# Antibody changes against human Golgi-associated PDZ and coiled-coil motif-containing protein

Target sequence: HHHHHHHHHHSSGHIEGRHMENLYFQGIRKVLLLKEDHEGLGISITGGKEHGVPILISEIHPGQPADRCGGLHVGDAILAVNGVNLRDTKHKEAVTILSQQRGEIEFEVVYV

Starting antibody Fv, numbered sequentially along each chain: VH: EVQLVESGGGLIQPGGSLRLSCAASGLTLDKYILHWVRQAPGKGLEWVSVLYPNGNTNYADSVKGRFTISRNNSKNTLYLQMNSLRAEDTAIYYCARRAPGGLYSWGQGTLVTVSS VL: DIQMTQSPSSVSASVGDRVTITCRASQGIYNELAWYQQKPGKAPQLLIYAASKLQSGVPPRFSGSGSGTDFTLTITSLQPEDFASYYCQQLFSSYGYTFGGGTKVEIK

In silico complex, binder last:
């Protein structure tokens, strides 16, 4: 059970253990991204169900909607997008679902 | 500046149909995530439905198959088509716009009464 | 389907009192919980999102805490304008964004 108080943790093993864990939000975040129909999201993803890992943001492309929104980061796991659950989704399926989003897009993300 | 105004409520008999409207000003509805939430008189809030900009929808189990959320972009208006109405559908119906982690902009509501 | 059990259903308190309202989810929802205030005859207003983050313009006497299944809304010094009903809502499940049953706060 991780403590609710301060950045003190069980020994995490790396130089940034307690500080990194406290710097990275440990809960799920809802991030709104607004894109125009002529734009892509501005992210690259890795992972997926067939790889045994979550859908992970691997790149944030400069100047594009994901970068402009400011709330998405490389290493975030995308748990859902506009209410579509991505927790148990294969890579190609996730790419398709993400590419179909338009306008205001709510990402449910967690940094793992 | 942003305003959401519901209309179309009224008295209807069980089994009847009714279409609610939510007219928006100050924003272009087809770019935003939109919800319907209802509240029976003297009771709590109940989530009803969501419409996403790409056209995807979702519904509470209590209304699936009977209610349809939609929008008309040229009229900048959100709709809730309610079919096969039941007494338990009696409520004030609110439209609301999604914000991070919750429902931020709400209309004032429109009352639907289902009784004989 | 995630059920939200909110308690108490009502509370009577005096101005200046500390009021605590709880909400329990039927399964883990991490921090995906919002709190709303609704005054009589008005639409609800968002108070707290992500379990603990105050919405812009909300007085600092309101606070939220919890994660997983157990959540708390606290008003640290009740004011006359806080007479209202309060609702939690989970935003974890894409098939239901269910609300708690509500808590009516009455000023003595």

All structures and shifts in binding described here were computed by scoring predicted interfaces, not measured.

## 1. Heavy-chain Gly101Asn

Gly101Asn, in heavy-chain CDR-H3, left predicted affinity about the same. Neither glycine nor asparagine made a lasting contact with the target, so the added amide apparently had no partner. The starting antibody remained the parent sequence.

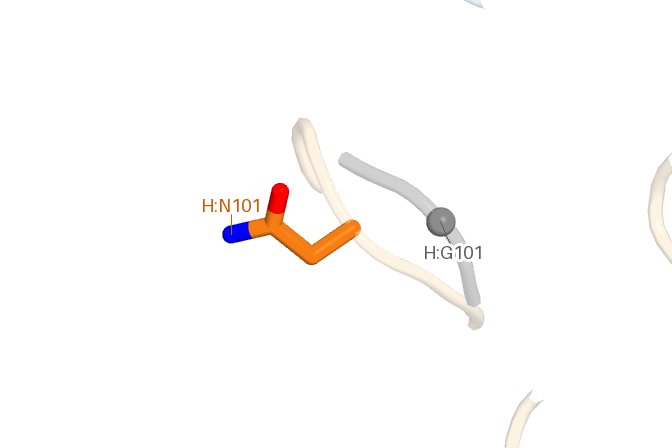
Heavy-chain Gly101Asn, with the old side chain gray and the new one orange; target residues, blue in the close-ups, are too distant to appear here. Each close-up shows one of several predicted models, with close polar atoms joined by dashes; a bond that most other predictions lack is treated as absent in the text.

## 2. Heavy-chain Asn58Phe and light-chain Leu91Tyr

Together, these changes were predicted to stabilize the complex. In CDR-H2, Asn58 had made no persistent contact, whereas Phe58 lay against target Gly83, whose lack of a side chain can leave room for a flat ring. In CDR-L3, Tyr91 kept leucine's backbone hydrogen bond to target Lys30.

Elsewhere, heavy-chain Lys31 reached target Gly103, light-chain Tyr30 met target Gln26, and light-chain Phe92 gained a backbone hydrogen bond to target Lys30. Neither change could be credited alone, and both entered the parent sequence.

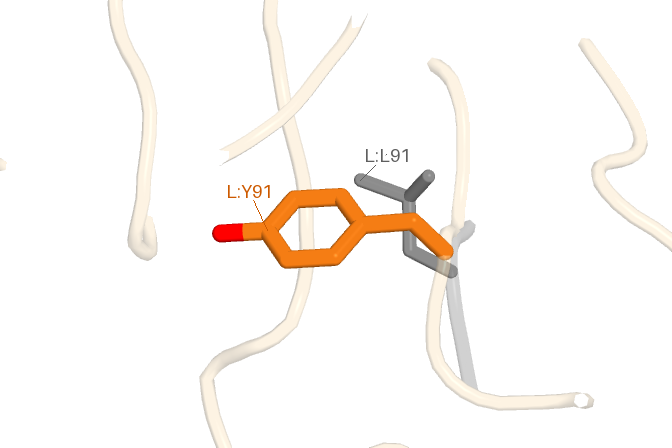
Light-chain Leu91Tyr, with no target residue near enough to be drawn.

## 3. Heavy-chain Ile33Tyr/Tyr52Ser

This mutant came out far behind in the prediction. In the parent sequence, CDR-H1 Ile33 rested against target Glu104 and made a backbone hydrogen bond to it. Tyr52, in CDR-H2, contacted target Asn82 and Glu106, hydrogen-bonding to the latter. The mutant could not be placed reliably on the target, so its contacts were unknown. Crowding at 33, loss of the ring at 52, or both may have been responsible.

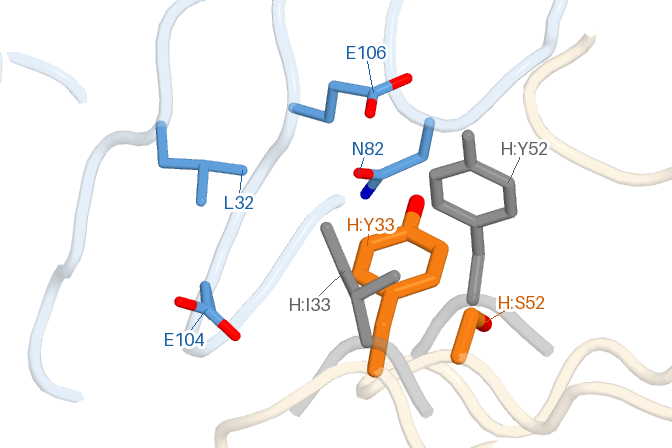
Heavy-chain Ile33Tyr/Tyr52Ser with target Leu32, Asn82, Glu104 and Glu106.

## 4. Heavy-chain Arg98Gln and light-chain Tyr97His

Predicted affinity was much lower with this pair. Both original residues had engaged target Glu106: Arg98 from CDR-H3 through a salt bridge, and Tyr97 from CDR-L3 through a hydrogen bond. No dependable binding geometry emerged for the mutant. Neutral glutamine cannot form a salt bridge and histidine is shorter than tyrosine, so the glutamate may have lost both partners.

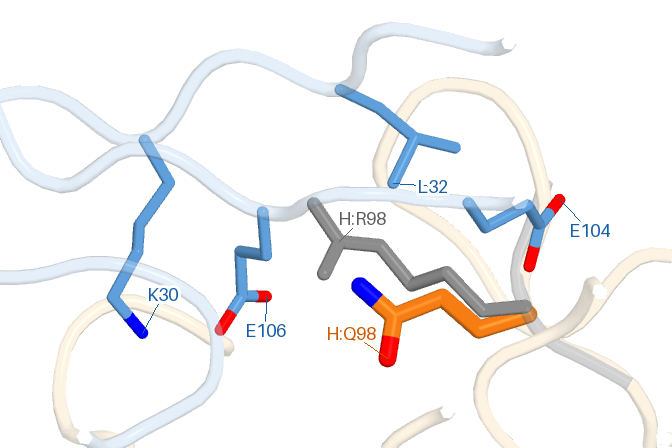
Heavy-chain Arg98Gln laid onto the parent complex, near target Lys30, Leu32, Glu104 and Glu106.

## 5. Heavy-chain Ile33Phe

Ile33Phe alone was predicted to destabilize the complex greatly. Where isoleucine had fitted against target Glu104, phenylalanine left the antibody's placement uncertain. An aromatic ring here was therefore enough to disrupt the model even with Tyr52 intact, probably because it was too bulky for the space beside the target's strand.

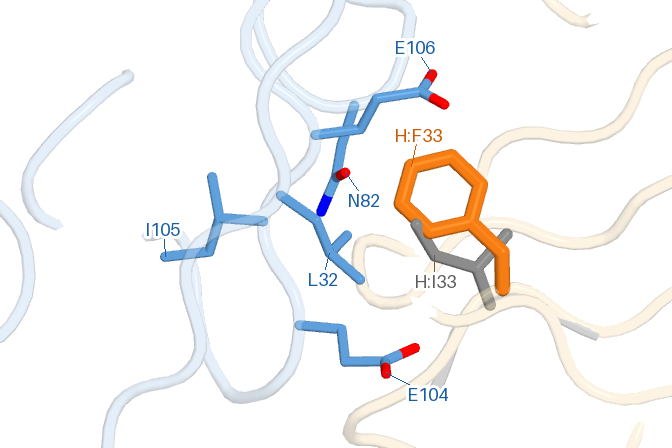
Heavy-chain Ile33Phe laid onto the parent complex, near target Leu32, Asn82, Glu104, Ile105 and Glu106.

## 6. Heavy-chain Tyr32Arg/Pro53Val

The double mutant came out ahead in the prediction. In CDR-H1, Tyr32 had simply leaned on target Glu104, and arginine kept that contact while adding a salt bridge. In CDR-H2, Pro53 had only grazed target Asn82, Arg102 and Glu104, whereas valine sat firmly against the last two.

Charge pairing and a closer fit plausibly outweighed the lost contact between light-chain Tyr30 and target Gln26, though their shares were not separated. This mutant became the parent sequence.

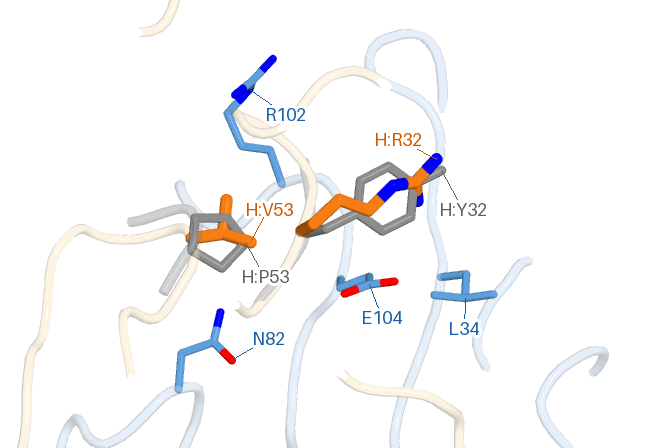
Heavy-chain Tyr32Arg/Pro53Val with target Leu34, Asn82, Arg102 and Glu104.

## 7. Light-chain Tyr91Trp

With this single CDR-L3 change, predicted affinity was much higher. Tyrosine and tryptophan both made only marginal contact with target Lys30, so direct contacts did not explain the gain. Heavy-chain Pro100 did settle against target Leu32, hinting that the larger ring helped position the neighboring CDR-H3 loop. Trp91 was carried forward.

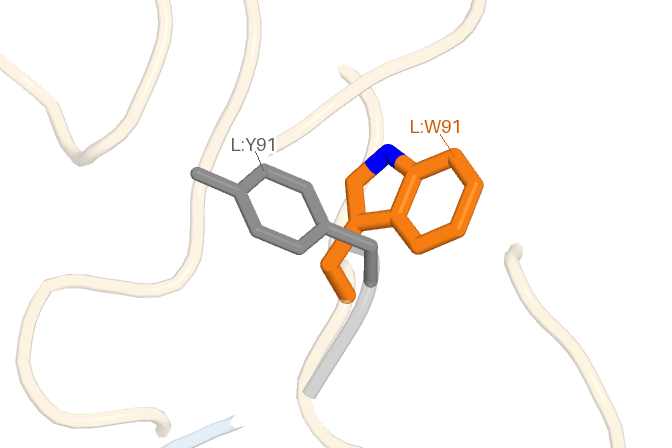
Light-chain Tyr91Trp, with no target residue within drawing distance.

## 8. Light-chain Phe92Ser/Tyr97Lys

These two CDR-L3 changes were predicted to stabilize the complex. Phe92 had lain against target Ile28, while Ser92 instead made a backbone hydrogen bond to target Lys30. Tyr97 had by now only brushed target Lys30 and Glu106, and its replacement put a positive charge close to Lys30, which would ordinarily be unfavorable.

Heavy-chain Tyr52 also gained contact with target Gly83. The benefit may have come from a small reseating of the antibody, but the contacts did not settle this. Both changes joined the parent sequence.

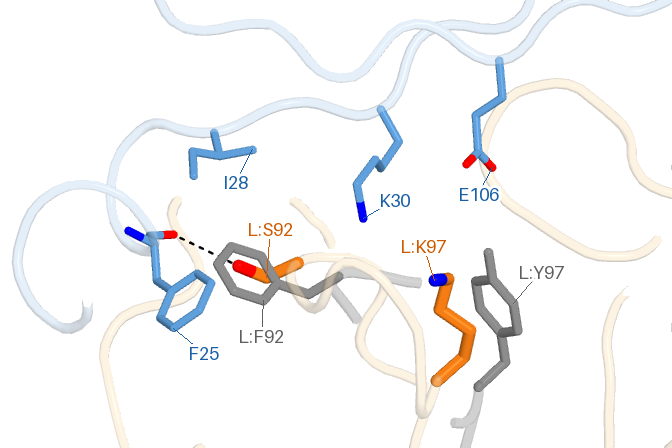
Light-chain Phe92Ser/Tyr97Lys with target Phe25, Ile28, Lys30 and Glu106.

## 9. Light-chain Trp91Leu/Ser92Tyr

This mutant fell far behind the parent sequence in the prediction. Leu91 lost the backbone hydrogen bond that Trp91 now made to target Lys30, while Tyr92 kept serine's and added contact with target Ile28. Light-chain Ser93 lost its backbone bond to Lys30, light-chain Ser94 switched its hydrogen bond from target Glu108 to Lys30, and heavy-chain Tyr52 left target Gly83.

New salt bridges, from heavy-chain Lys31 to target Glu36 and light-chain Lys97 to target Glu106, did not compensate. The arrangement of CDR-L3 seemed to matter more than added contacts.

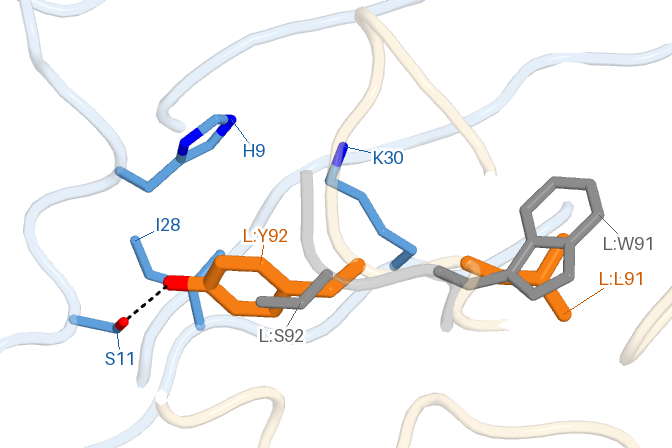
Light-chain Trp91Leu/Ser92Tyr with target His9, Ser11, Ile28 and Lys30.

## 10. Heavy-chain Arg32Tyr and light-chain Glu32Ser

The pair was predicted to destabilize the complex severely. Heavy-chain Tyr32 still touched target Glu104 but could not supply the salt bridge. In CDR-L1, Glu32 had rested against target Arg29 and hydrogen-bonded to the backbone of Lys30, whereas the shorter serine bonded to the backbone of target Ile28. Heavy-chain Lys31 also lost contact with target Gly103. Either change could have driven the decline.

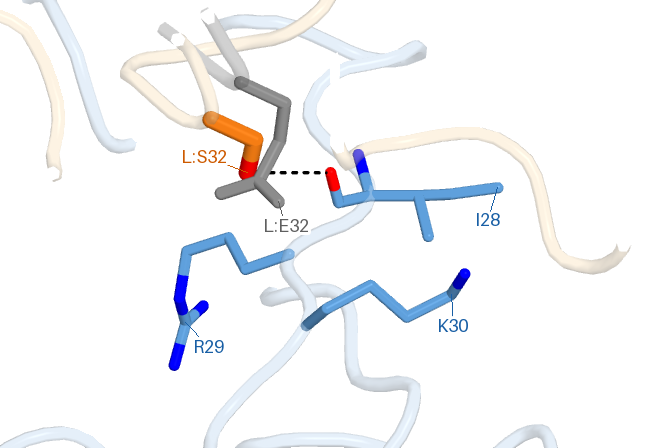
Light-chain Glu32Ser with target Ile28, Arg29 and Lys30.

## 11. Heavy-chain Arg98Lys

Arg98Lys gave a much lower predicted affinity. Arginine had lain against target Leu32 and formed a salt bridge with Glu106, but lysine only skimmed Leu32, Glu104 and Glu106. Heavy-chain Tyr52 lost target Gly83, and light-chain Trp91 lost its backbone bond to target Lys30. Positive charge alone was insufficient, suggesting that the site needed arginine's reach and broad, flat guanidinium group.

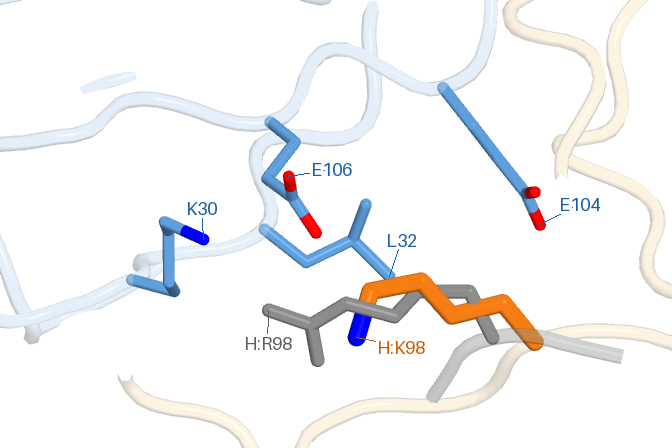
Heavy-chain Arg98Lys with target Lys30, Leu32, Glu104 and Glu106.

## 12. Heavy-chain Ala99Ser and light-chain Ser92Phe

In the prediction, this combination came out far behind. Heavy-chain position 99, in CDR-H3, made only glancing contact with target Leu32 as either residue. Light-chain Phe92 kept the backbone bond to target Lys30 and regained contact with Ile28.

As in mutant 9, salt bridges to target Glu36 and Glu106 appeared, while light-chain Ser93 lost its bond to Lys30 and heavy-chain Tyr52 left target Gly83. The repeated pattern suggested that a ring at 92 shifted the interface, though Ala99Ser may also have contributed.

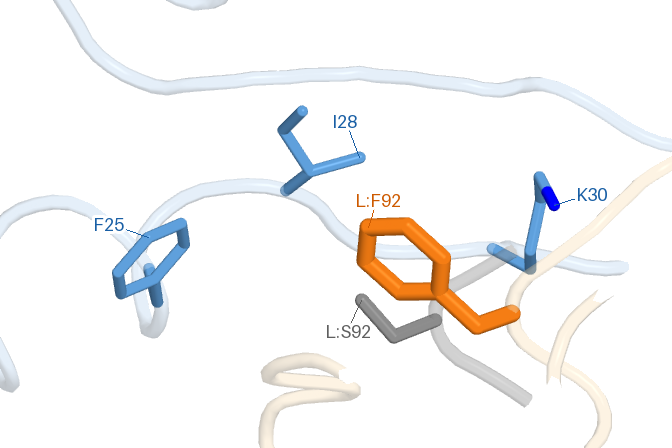
Light-chain Ser92Phe with target Phe25, Ile28 and Lys30.

## 13. Heavy-chain Ile33Met/Val53Pro

Predicted affinity was far lower for this mutant. Met33 preserved isoleucine's contacts with target Glu104 and Glu106, including the backbone bond, and also reached Leu32 and Ile105. Pro53 kept valine's contact with target Glu104 but lost Arg102, and heavy-chain Tyr52 parted from target Gly83. Touching more residues did not mean fitting better, although methionine's effect could not be separated from proline's.

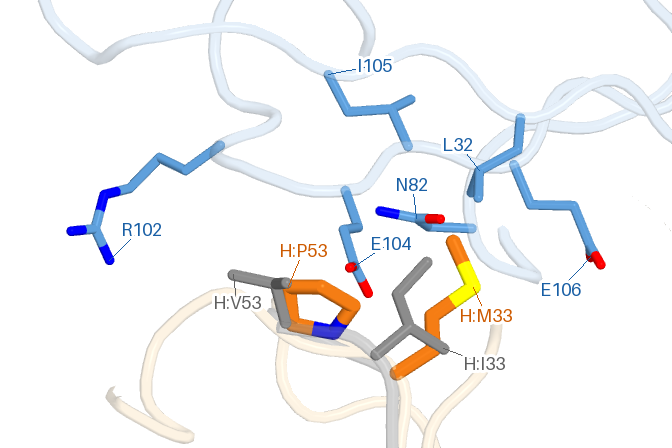
Heavy-chain Ile33Met/Val53Pro with target Leu32, Asn82, Arg102, Glu104, Ile105 and Glu106.

## 14. Heavy-chain Arg32Trp/Tyr52Ser

These changes were predicted to destabilize the complex sharply. They removed the arginine that paired with target Glu104 and the tyrosine that covered target Asn82, Gly83 and Glu106 and hydrogen-bonded to the last. As with the earlier mutant containing Tyr52Ser, no trustworthy placement was found. Serine was probably too short to span that surface, but it was never tested alone.

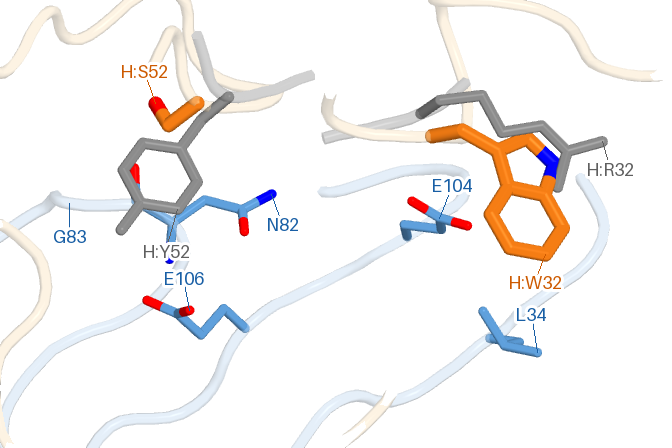
Heavy-chain Arg32Trp/Tyr52Ser laid onto the parent complex, near target Leu34, Asn82, Gly83, Glu104 and Glu106.

## 15. Heavy-chain Arg32Phe and light-chain Tyr30Ser

The prediction put this mutant far behind the parent sequence. Heavy-chain Phe32 stayed against target Glu104 without a salt bridge. In CDR-L1, Tyr30 had lain across target Gly27 and Arg29, while serine made no lasting contact. Heavy-chain Lys31, Tyr52 and Asn54 also lost their respective contacts with target Arg102, Gly83 and Gln101, so both chains appeared to loosen.

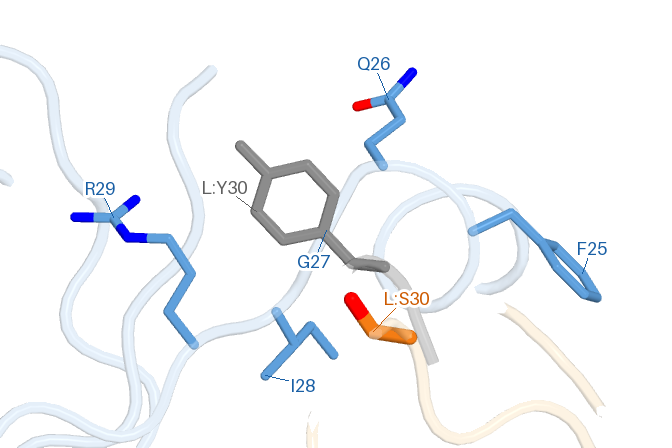
Light-chain Tyr30Ser with target Phe25, Gln26, Gly27, Ile28 and Arg29.

## 16. Heavy-chain Lys31Phe/Pro100Thr

A much lower predicted affinity followed these changes. In CDR-H1, Phe31 retained lysine's contacts with target Arg102 and Gly103 and its backbone bond to Glu104. It removed a positive charge near Arg102 but reduced the salt bridge with target Asp37 to simple contact. In CDR-H3, Thr100 scarcely reached target Leu32, where proline had fitted closely, and heavy-chain Tyr52 lost target Gly83. These losses presumably outweighed any relief of repulsion.

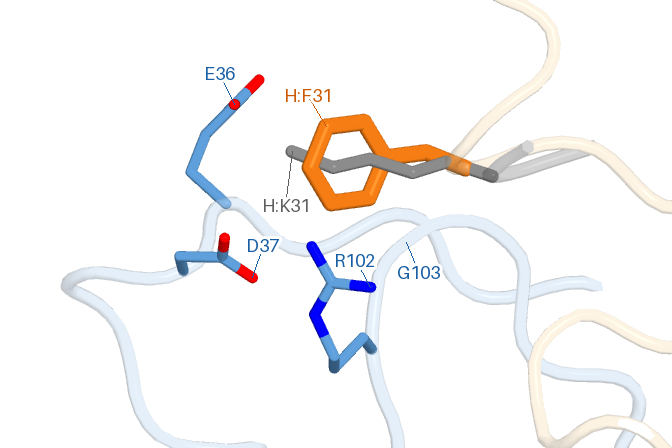
Heavy-chain Lys31Phe with target Glu36, Asp37, Arg102 and Gly103.

## 17. Heavy-chain Arg32Gly and light-chain Ser92Ala

This pair was predicted to destabilize the complex strongly. Heavy-chain Gly32 lost the salt bridge and nearly all contact with target Glu104. Light-chain Ala92 lost serine's backbone bond to target Lys30, as did neighboring Ser93, while heavy-chain Lys31 and Tyr52 left target Arg102 and Gly83. Serine's hydroxyl may have helped shape CDR-L3, but losing the arginine could also explain the result.

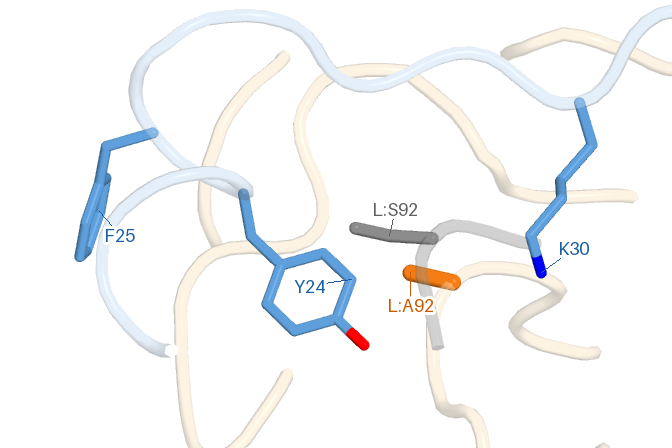
Light-chain Ser92Ala with target Tyr24, Phe25 and Lys30.

## What this target wants from a binder

Mutant 8 was the best design, with a confidently modeled interface and much higher predicted affinity than the starting antibody. It carried heavy-chain Tyr32Arg/Pro53Val/Asn58Phe and light-chain Leu91Trp/Phe92Ser/Tyr97Lys.

Final sequence: VH: EVQLVESGGGLIQPGGSLRLSCAASGLTLDKRILHWVRQAPGKGLEWVSVLYVNGNTFYADSVKGRFTISRNNSKNTLYLQMNSLRAEDTAIYYCARRAPGGLYSWGQGTLVTVSS VL: DIQMTQSPSSVSASVGDRVTITCRASQGIYNELAWYQQKPGKAPQLLIYAASKLQSGVPPRFSGSGSGTDFTLTITSLQPEDFASYYCQQWSSSYGKTFGGGTKVEIK

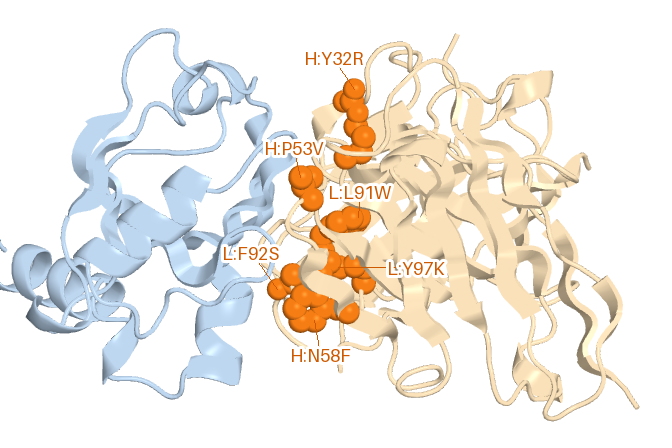
The whole final complex, with the target pale blue, the antibody pale orange and side chains that differ from the start as orange spheres.

The predictions favored arginines facing the target's acidic strand: heavy-chain Arg32 and Arg97 at Glu104, and Arg98 at Glu106. Beside it, heavy-chain Asp30 and Lys31 paired with target Arg102 and Asp37. Compact nonpolar residues suited heavy-chain positions 33, 53 and 100, while the rings of Tyr52 and Phe58 covered the target's loop around Gly83.

On the light chain, the predictions favored tryptophan at 91 and serine at 92, in a loop whose backbone hydrogen-bonded to target Lys30, with Tyr30 and Glu32 against target Arg29.

The clearest things to avoid were phenylalanine at heavy-chain 33 and lysine at heavy-chain 98, each strongly disfavored alone. Replacing heavy-chain Arg32, shrinking heavy-chain Tyr52 or returning a ring to light-chain 92 also consistently accompanied much lower predicted affinity, though always alongside another change.